# Fitting a nanobody to an Imm1 family immunity protein

The surface this nanobody covers is made mostly of beta strands, edged with a little helix and loop. It belongs to an Imm1 family immunity protein from the Burkholderia cepacia complex. Nothing here has been made or tested in a lab: both the structures and the effects on binding are predictions.

The target: MNGKDCTSVVFSTDGETVFSARGGDDNRYVAFLAIATDDTFFTLIDPDKPDGECVDLVVGEQRGSYSMRQCVARATVIQAALHFCQFGKPDPSLNWQEG

The starting nanobody: QVQLQESGGGLVQAGDSLRLSCAASGRSIKNYGMGWFRQAPGKEREFVAASFVGIFYADSVKGRFTISRNNAKNTVYLQMNSLKPEDTAVYYCVALRPLDFLSITNESKYDYWGQGTQVTVSS

Structure prediction before any mutation:
Amino acid sequence: MNGKDCTSVVFSTDGETVFSARGGDDNRYVAFLAIATDDTFFTLIDPDKPDGECVDLVVGEQRGSYSMRQCVARATVIQAALHFCQFGKPDPSLNWQEG
Amino acid sequence: QVQLQESGGGLVQAGDSLRLSCAASGRSIKNYGMGWFRQAPGKEREFVAASFVGIFYADSVKGRFTISRNNAKNTVYLQMNSLKPEDTAVYYCVALRPLDFLSITNESKYDYWGQGTQVTVSS
Repeated sequence: MNGKDCTSVVFSTDGETVFSARGGDDNRYVAFLAIATDDTFFTLIDPDKPDGECVDLVVGEQRGSYSMRQCVARATVIQAALHFCQFGKPDPSLNWQEG
Repeated sequence: QVQLQESGGGLVQAGDSLRLSCAASGRSIKNYGMGWFRQAPGKEREFVAASFVGIFYADSVKGRFTISRNNAKNTVYLQMNSLKPEDTAVYYCVALRPLDFLSITNESKYDYWGQGTQVTVSS
């Protein structure tokens, strides 16, 4: 999984479902899971972070503004990625927001 | 299967503000990257702003334009402040499927386009 030298990871199950994580600045990652067949996606969130606070991150050479709730730790991303690789689904023990 | 309809364009003077709206139908926009491109006369279309996982702006509009969305109303907005004659263009509402946000500024990745609304900023 990503360290500071890698800004993104993408896993796909036969091109229908994708897990993607980006970031790495100060243990801040943005991750989501997308399902192509019904155009649905889930964003990994940290529910302990305040709603409405934002941080600027450079993701894939694009600077964007992200909610602090969308910024999760590397360990959380790794857990989500491992579950996705095994089951192709969001890890139910983690917090996801549709949209 | 997502239909997009822009409104709110018009003729304004430099320094004025305008708010563009984009009403979506067919599907909920909550799972789509939503954005705006613009095309000035004789120029290529260019990225303006997008809201997907994060919020993104072209350097030329950052600090002046604000993208927002209301998923309950299935609508996306572009608030344009401190307008300049260089902002004169047809503005297009666009939608991106959630499979890949690596190319948020690449117009060829957007599957759904509105018809466009004219914004003219006179000096």

Residues are numbered straight along each chain, with no antibody numbering scheme. Of the nanobody's three binding loops, CDR1 starts near the target's acidic D39 and E98, CDR2 runs along its Q62 to Y66 strand, and CDR3 reaches toward its F32 and R22. Each step changes the binder and is compared with the best design so far.

## 1. Would N31->L + Y32->N + G54->H loosen the binder's grip?

Yes, the predicted grip is far weaker. Beforehand, CDR1's N31 and Y32 hydrogen-bond to the target's E98 and D39, respectively, while CDR2's G54 skims its S65 and Y66. The variant cannot be placed reliably. Lost polar contacts or a crowding histidine could be responsible, but this step cannot separate them.

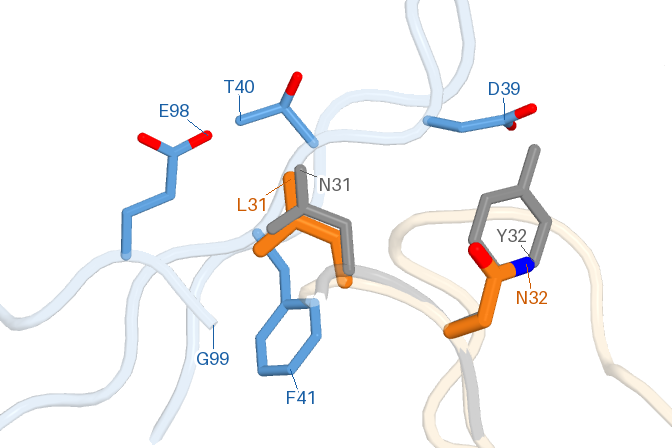
N31->L and Y32->N laid onto the earlier pose near D39, F41 and E98, with old side chains gray, new ones orange and target residues blue. The close-ups each come from a single predicted structure, whose polar contacts are dashed; the text goes by what most predictions agree on, which may be fewer bonds.

## 2. How would binding shift with F52->I + L99->F + L102->Q?

It is not expected to shift. Position 52 in CDR2 gives up its contact with the target's F41. In CDR3, position 99 leaves the target's A36, and position 102 trades contact with R22 for a backbone hydrogen bond to Q62. The binder's D100 and F101 both pick up the target's S20, which may offset the losses. The starting design stays.

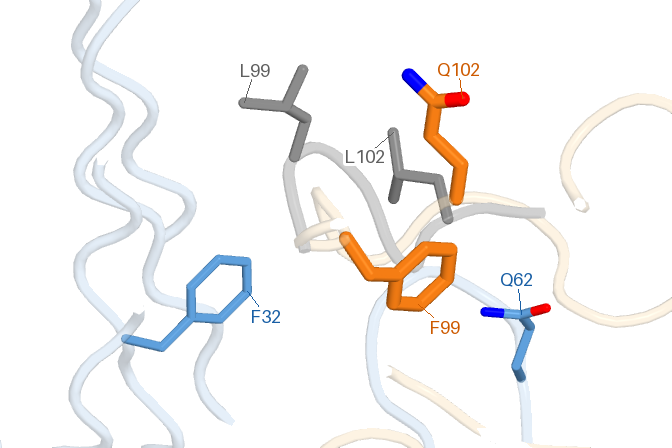
L99->F and L102->Q near target F32 and Q62, with the old binder laid onto the new pose.

## 3. I55->T + F56->Y + S103->G: gain, loss or wash?

A predicted wash, so none is kept. CDR2's position 55 bonds to the target's S65 backbone to backbone, which threonine does just as isoleucine did. The binder's new Y56 adds a hydrogen bond to the target's Y66, and position 103 only grazes Q62 either way. The contacts don't explain why the extra bond brings no net gain.

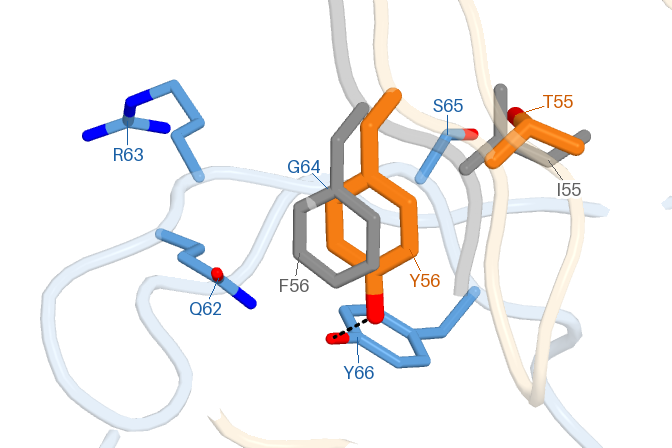
F56->Y and I55->T beside target residues Q62 to Y66.

## 4. After T105->N, how well does the nanobody bind?

About as well as before, the model predicts. This CDR3 position only brushes the target's Q62 with either small polar side chain, so little seems to be at stake. T105 stays.

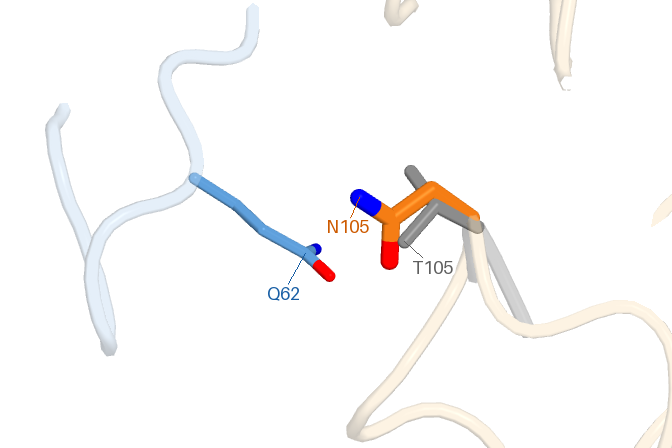
T105->N beside target Q62.

## 5. Would N31->I + I55->T + I104->L cost the binder its hold?

No, its hold is predicted to tighten, and all three changes carry forward. Position 31 gives up its hydrogen bond to the target's E98 and settles against A34, A36 and F41, nonpolar company that suits isoleucine. The target's D39 now bonds to the binder's S28 and K30 instead of Y32.

Positions 55 and 104 keep their backbone bonds to the target's S65 and Q62. The visible difference lies in CDR1, though no one change can claim the gain.

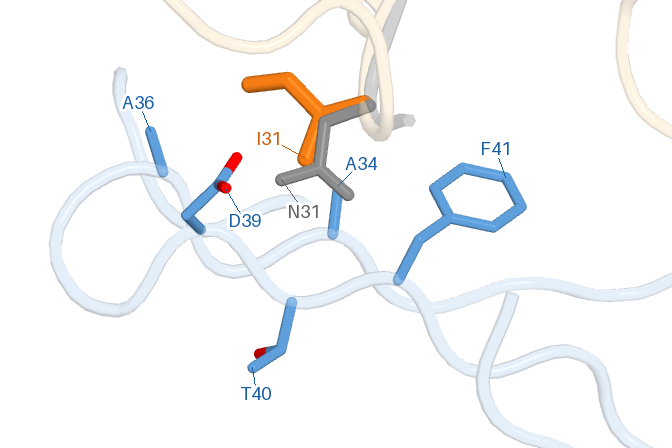
N31->I among target A34, A36, D39 and F41, with the old binder laid onto the new pose.

## 6. What would T55->P do to binding?

It is expected to weaken it. The backbone hydrogen bond to the target's S65, which both isoleucine and threonine support, disappears. Proline has no amide hydrogen to donate and restricts the backbone's shape, and either could spoil the pairing. T55 stays.

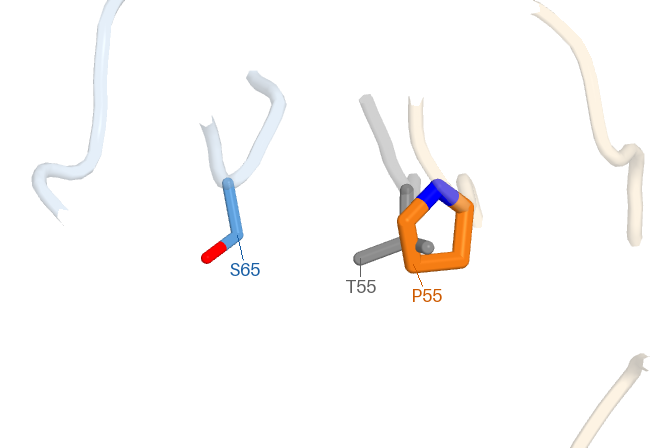
T55->P beside target S65.

## 7. Is F52->L + F101->H + L104->R a gain, a loss or a wash?

A predicted loss, and the set is dropped. Leucine at 52 no longer reaches the target's F32 and F41. Histidine at 101 touches both rings but loses the phenylalanine's backbone bonds to R22 and Q62. Arginine at 104 also lets go of its bond to Q62. Any of these losses could contribute.

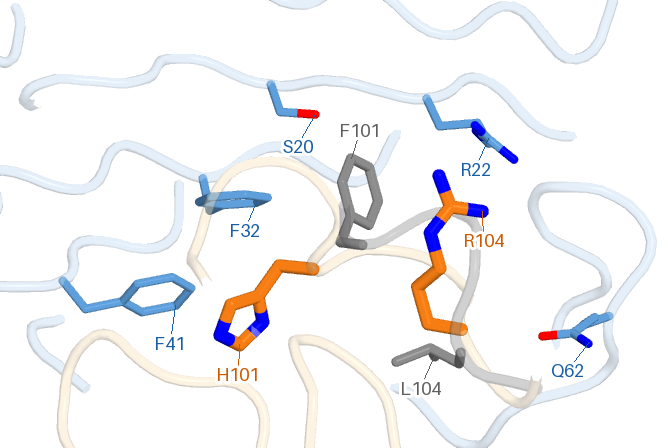
F101->H and L104->R near target R22, F32, F41 and Q62.

## 8. How well does the binder do with I31->N + P98->Y + F101->L?

It is predicted to bind less well than before. Asparagine at 31 keeps the target's F41 but loses A34 and A36, and tyrosine at CDR3's position 98 keeps F32 but loses A34. Leucine at 101 finds the target's V30 and V59, yet lacks the backbone bonds to R22 and Q62. The new nonpolar contacts apparently cannot make up the difference, and the step 5 design stands.

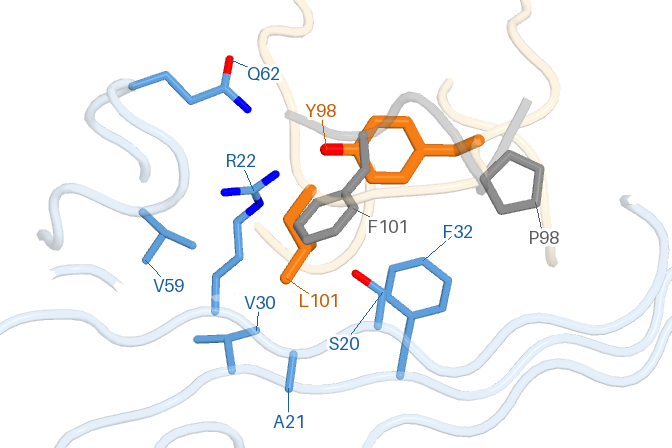
F101->L and P98->Y near target R22, V30, F32, V59 and Q62.

## 9. If V53->L + G54->E + F101->R were made, would the grip slip?

Yes, and by a wide margin in the prediction, which yields no trustworthy complex. Before the changes, the binder's V53 nestles among the target's V30, F32, F41 and Y66, with G54 close to the strand and F101 against R22 and F32. Extra bulk in CDR2 could crowd the site, and an arginine at 101 could repel R22. None is kept.

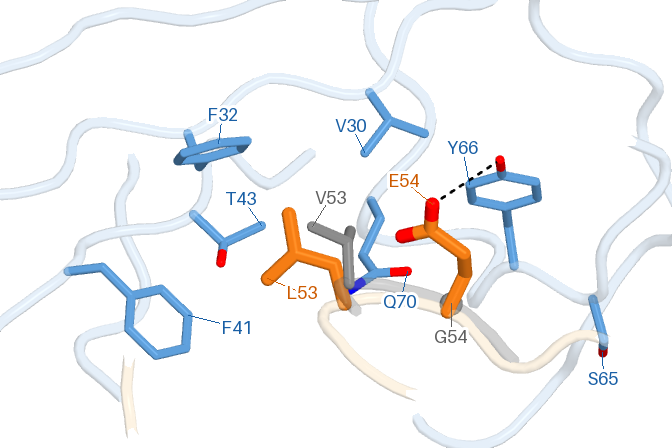
V53->L and G54->E near target F32, F41, S65, Y66 and Q70.

## 10. How would binding respond to F56->Y?

It is predicted to strengthen, making this the best design so far. The ring still lies along the target's R63, G64 and Y66, and its added hydroxyl hydrogen-bonds to Y66, a plausible source of the gain. The same bond formed in step 3 without a net benefit, so its value appears to depend on the rest of the binder.

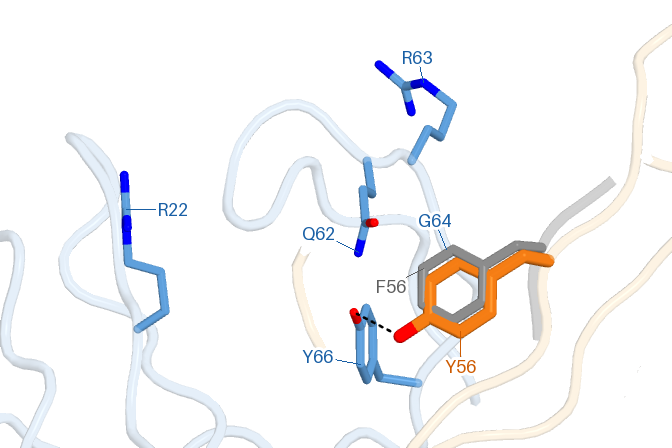
F56->Y beside target R63, G64 and Y66.

## 11. Quick check on G54->S + L99->R + Y112->H: gain, loss or wash?

A loss, as modelled. Serine at 54 actually adds a bond to the target's S65 backbone and touches Y66. Arginine at 99 keeps leucine's contacts with the target's G15, while CDR3's position 112 loses only a faint touch on E16. Farther off, the binder's K30 releases D39 and F41. The local contacts don't account for the decline, and the set is discarded.

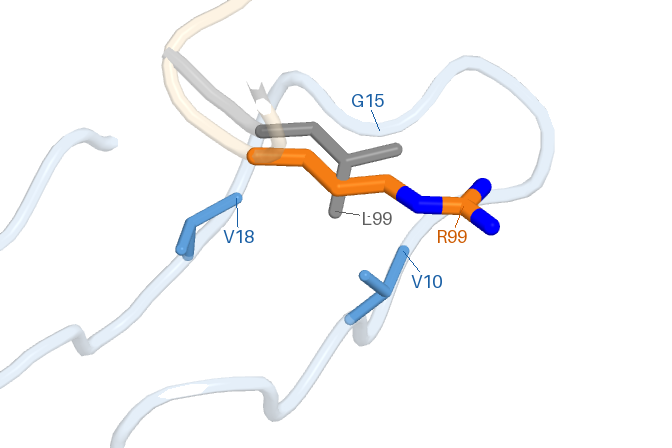
L99->R near target V10, G15 and V18.

## 12. After R27->M + V53->G + L99->G, how strong is binding?

It is computed to be weaker than before. Methionine cannot keep the salt bridge from CDR1's R27 to the target's E16. Glycine at 53 retains the backbone bond to Q70 but has no side chain to fill the space among F32, F41 and Y66. Position 99 also loses the target's G15. The blame cannot be divided, and the step 10 design remains.

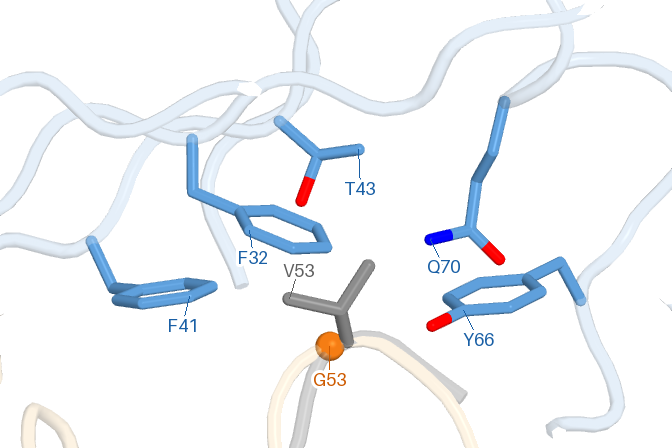
V53->G among target F32, F41, Y66 and Q70.

## 13. Would F52->W + Y56->V + L102->F weaken the hold?

Yes, a large drop is predicted. Tryptophan at 52 keeps the target's F32 but loses F41. Valine at 56, presumably too short to replace the ring, loses Y66 and only skims R63 and G64. Phenylalanine at 102 spreads its contacts to the target's A21 and F32, but that does not rescue the set, which is dropped.

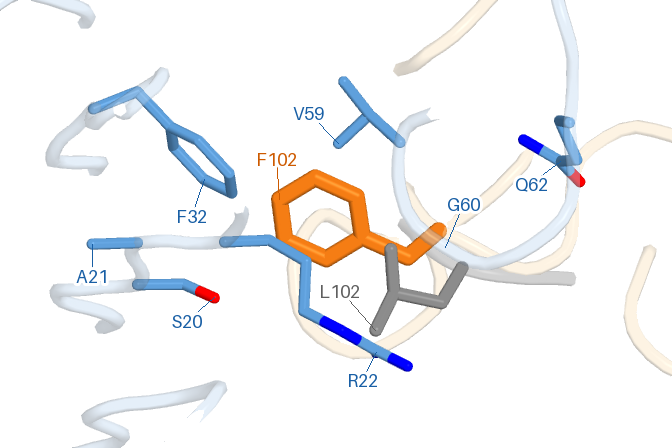
L102->F near target A21, R22, F32 and V59.

## 14. Where would G54->I take binding?

It is expected to weaken sharply, so glycine stays. Isoleucine presses against the target's G64 and Y66, while the binder's neighboring V53 loses Y66. Because this change comes alone, it points directly at position 54. The loop may need glycine's small size or its unusual backbone freedom, which would also fit the losses in steps 1, 9 and 11.

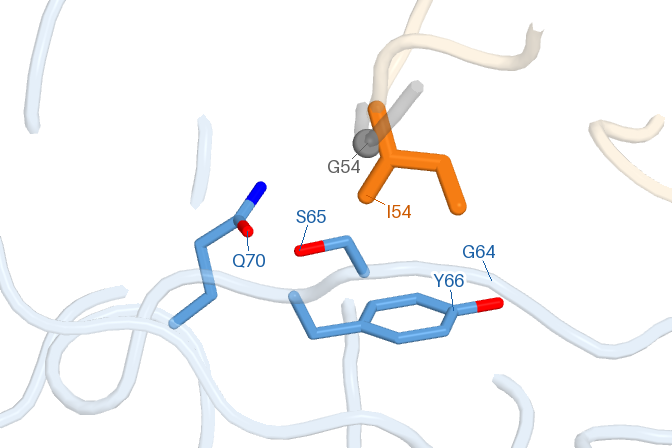
G54->I beside target G64, S65, Y66 and Q70.

## 15. R97->V + L102->D + S103->G: gain, loss or wash?

A predicted gain, and all three CDR3 changes carry forward. Aspartate at 102 replaces leucine's contacts with the target's R22 and V59 with a salt bridge to R22, a natural charge match. Valine at 97 leaves the target's E16, and glycine at 103 gives up a backbone bond to Q62.

Meanwhile, the binder's R27 moves from E16 to the target's D39 and A36. The new salt bridges are plausible contributors, but no change is tested alone.

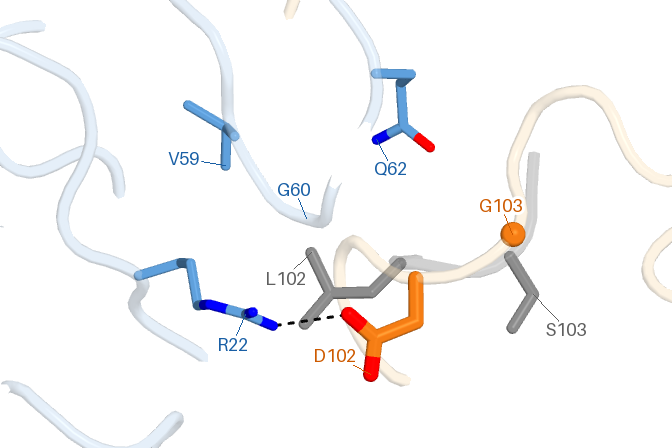
L102->D and S103->G near target R22, V59, G60 and Q62.

## 16. With R27->N, how well does the nanobody bind?

Less well, according to the prediction. Arginine forms a salt bridge with the target's D39 and a hydrogen bond to the A36 backbone, and the shorter, neutral asparagine keeps neither. The binder's K30 also loses its bridge to the target's E98. Together with the methionine in step 12, this suggests that positive charge matters here. R27 stays.

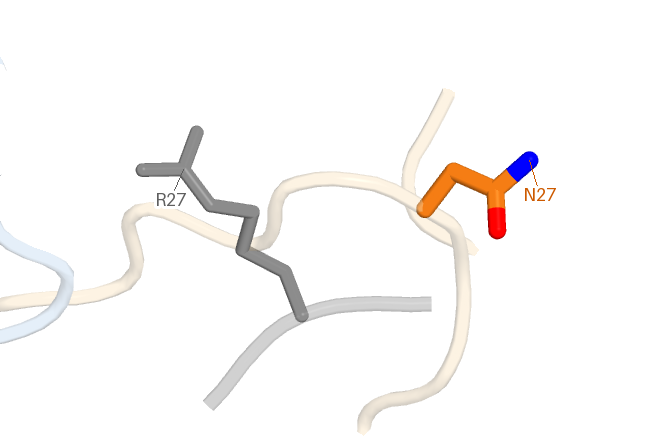
R27->N, with the old binder laid onto the new pose and no target residue close enough to draw.

## 17. Would I31->V loosen the grip?

No, the computed grip is about the same. Position 31 now rests against the target's D39 and T40, and valine reaches both as isoleucine does. The extra carbon seems dispensable, but with nothing gained, I31 stays.

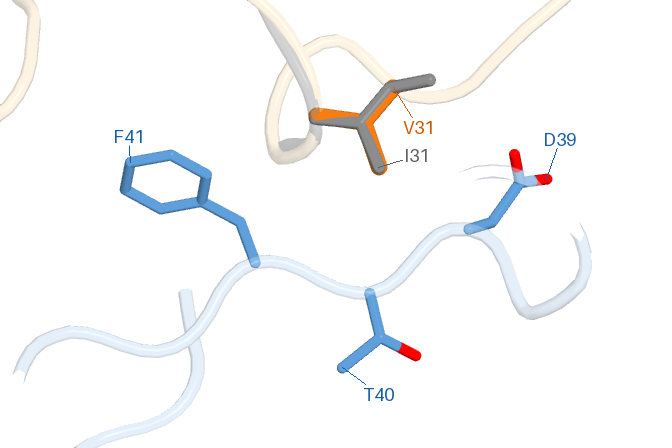
I31->V beside target D39, T40 and F41.

## 18. How would binding shift with K30->G + G54->D + D100->S?

It is predicted to fall a long way, and the model finds no dependable placement. The changes remove the lysine that bridges to the target's E98, put a charged side chain beside its S65 and Y66, and alter a CDR3 residue with only faint contacts. Step 14 makes position 54 a suspect, though losing the lysine could matter too. The set is dropped.

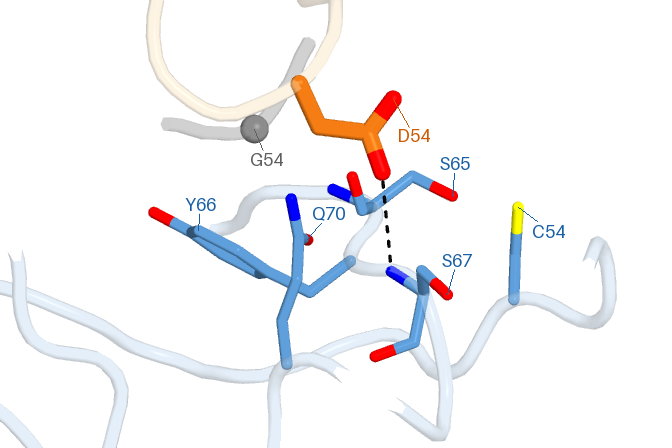
G54->D near target S65, Y66 and Q70.

## What this target wants from a binder

The best design overall comes from step 15. It carries N31->I + I55->T + F56->Y + R97->V + L102->D + S103->G + I104->L and is predicted to bind far better than the start, with a confidently modelled interface.

The final nanobody: QVQLQESGGGLVQAGDSLRLSCAASGRSIKIYGMGWFRQAPGKEREFVAASFVGTYYADSVKGRFTISRNNAKNTVYLQMNSLKPEDTAVYYCVALVPLDFDGLTNESKYDYWGQGTQVTVSS

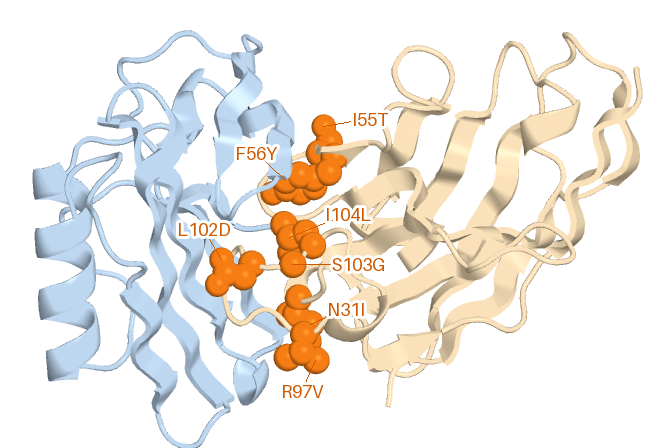
The whole final complex, with the target pale blue, the binder pale orange and the side chains that differ from the start as orange spheres.

The predictions favor nonpolar cover for the target's F32 and F41, supplied by the binder's F52, V53 and P98, with F101 spreading from F32 toward V30 and V59. Evidence for these positions comes from combined changes, and one set that replaces F52 is neutral.

Along the target's Q62 to Y66 strand, they favor backbone hydrogen bonds from binder positions 55, 101 and 104, plus a tyrosine at 56 to meet Y66. Around that center, they favor matched charges: the binder's R27 and K30 against the target's D39 and E98, and its D102 against R22. Isoleucine and valine serve about equally at binder position 31.

The predictions argue against proline at 55, a neutral replacement for R27 and, most consistently, any replacement for G54, even one that adds contacts.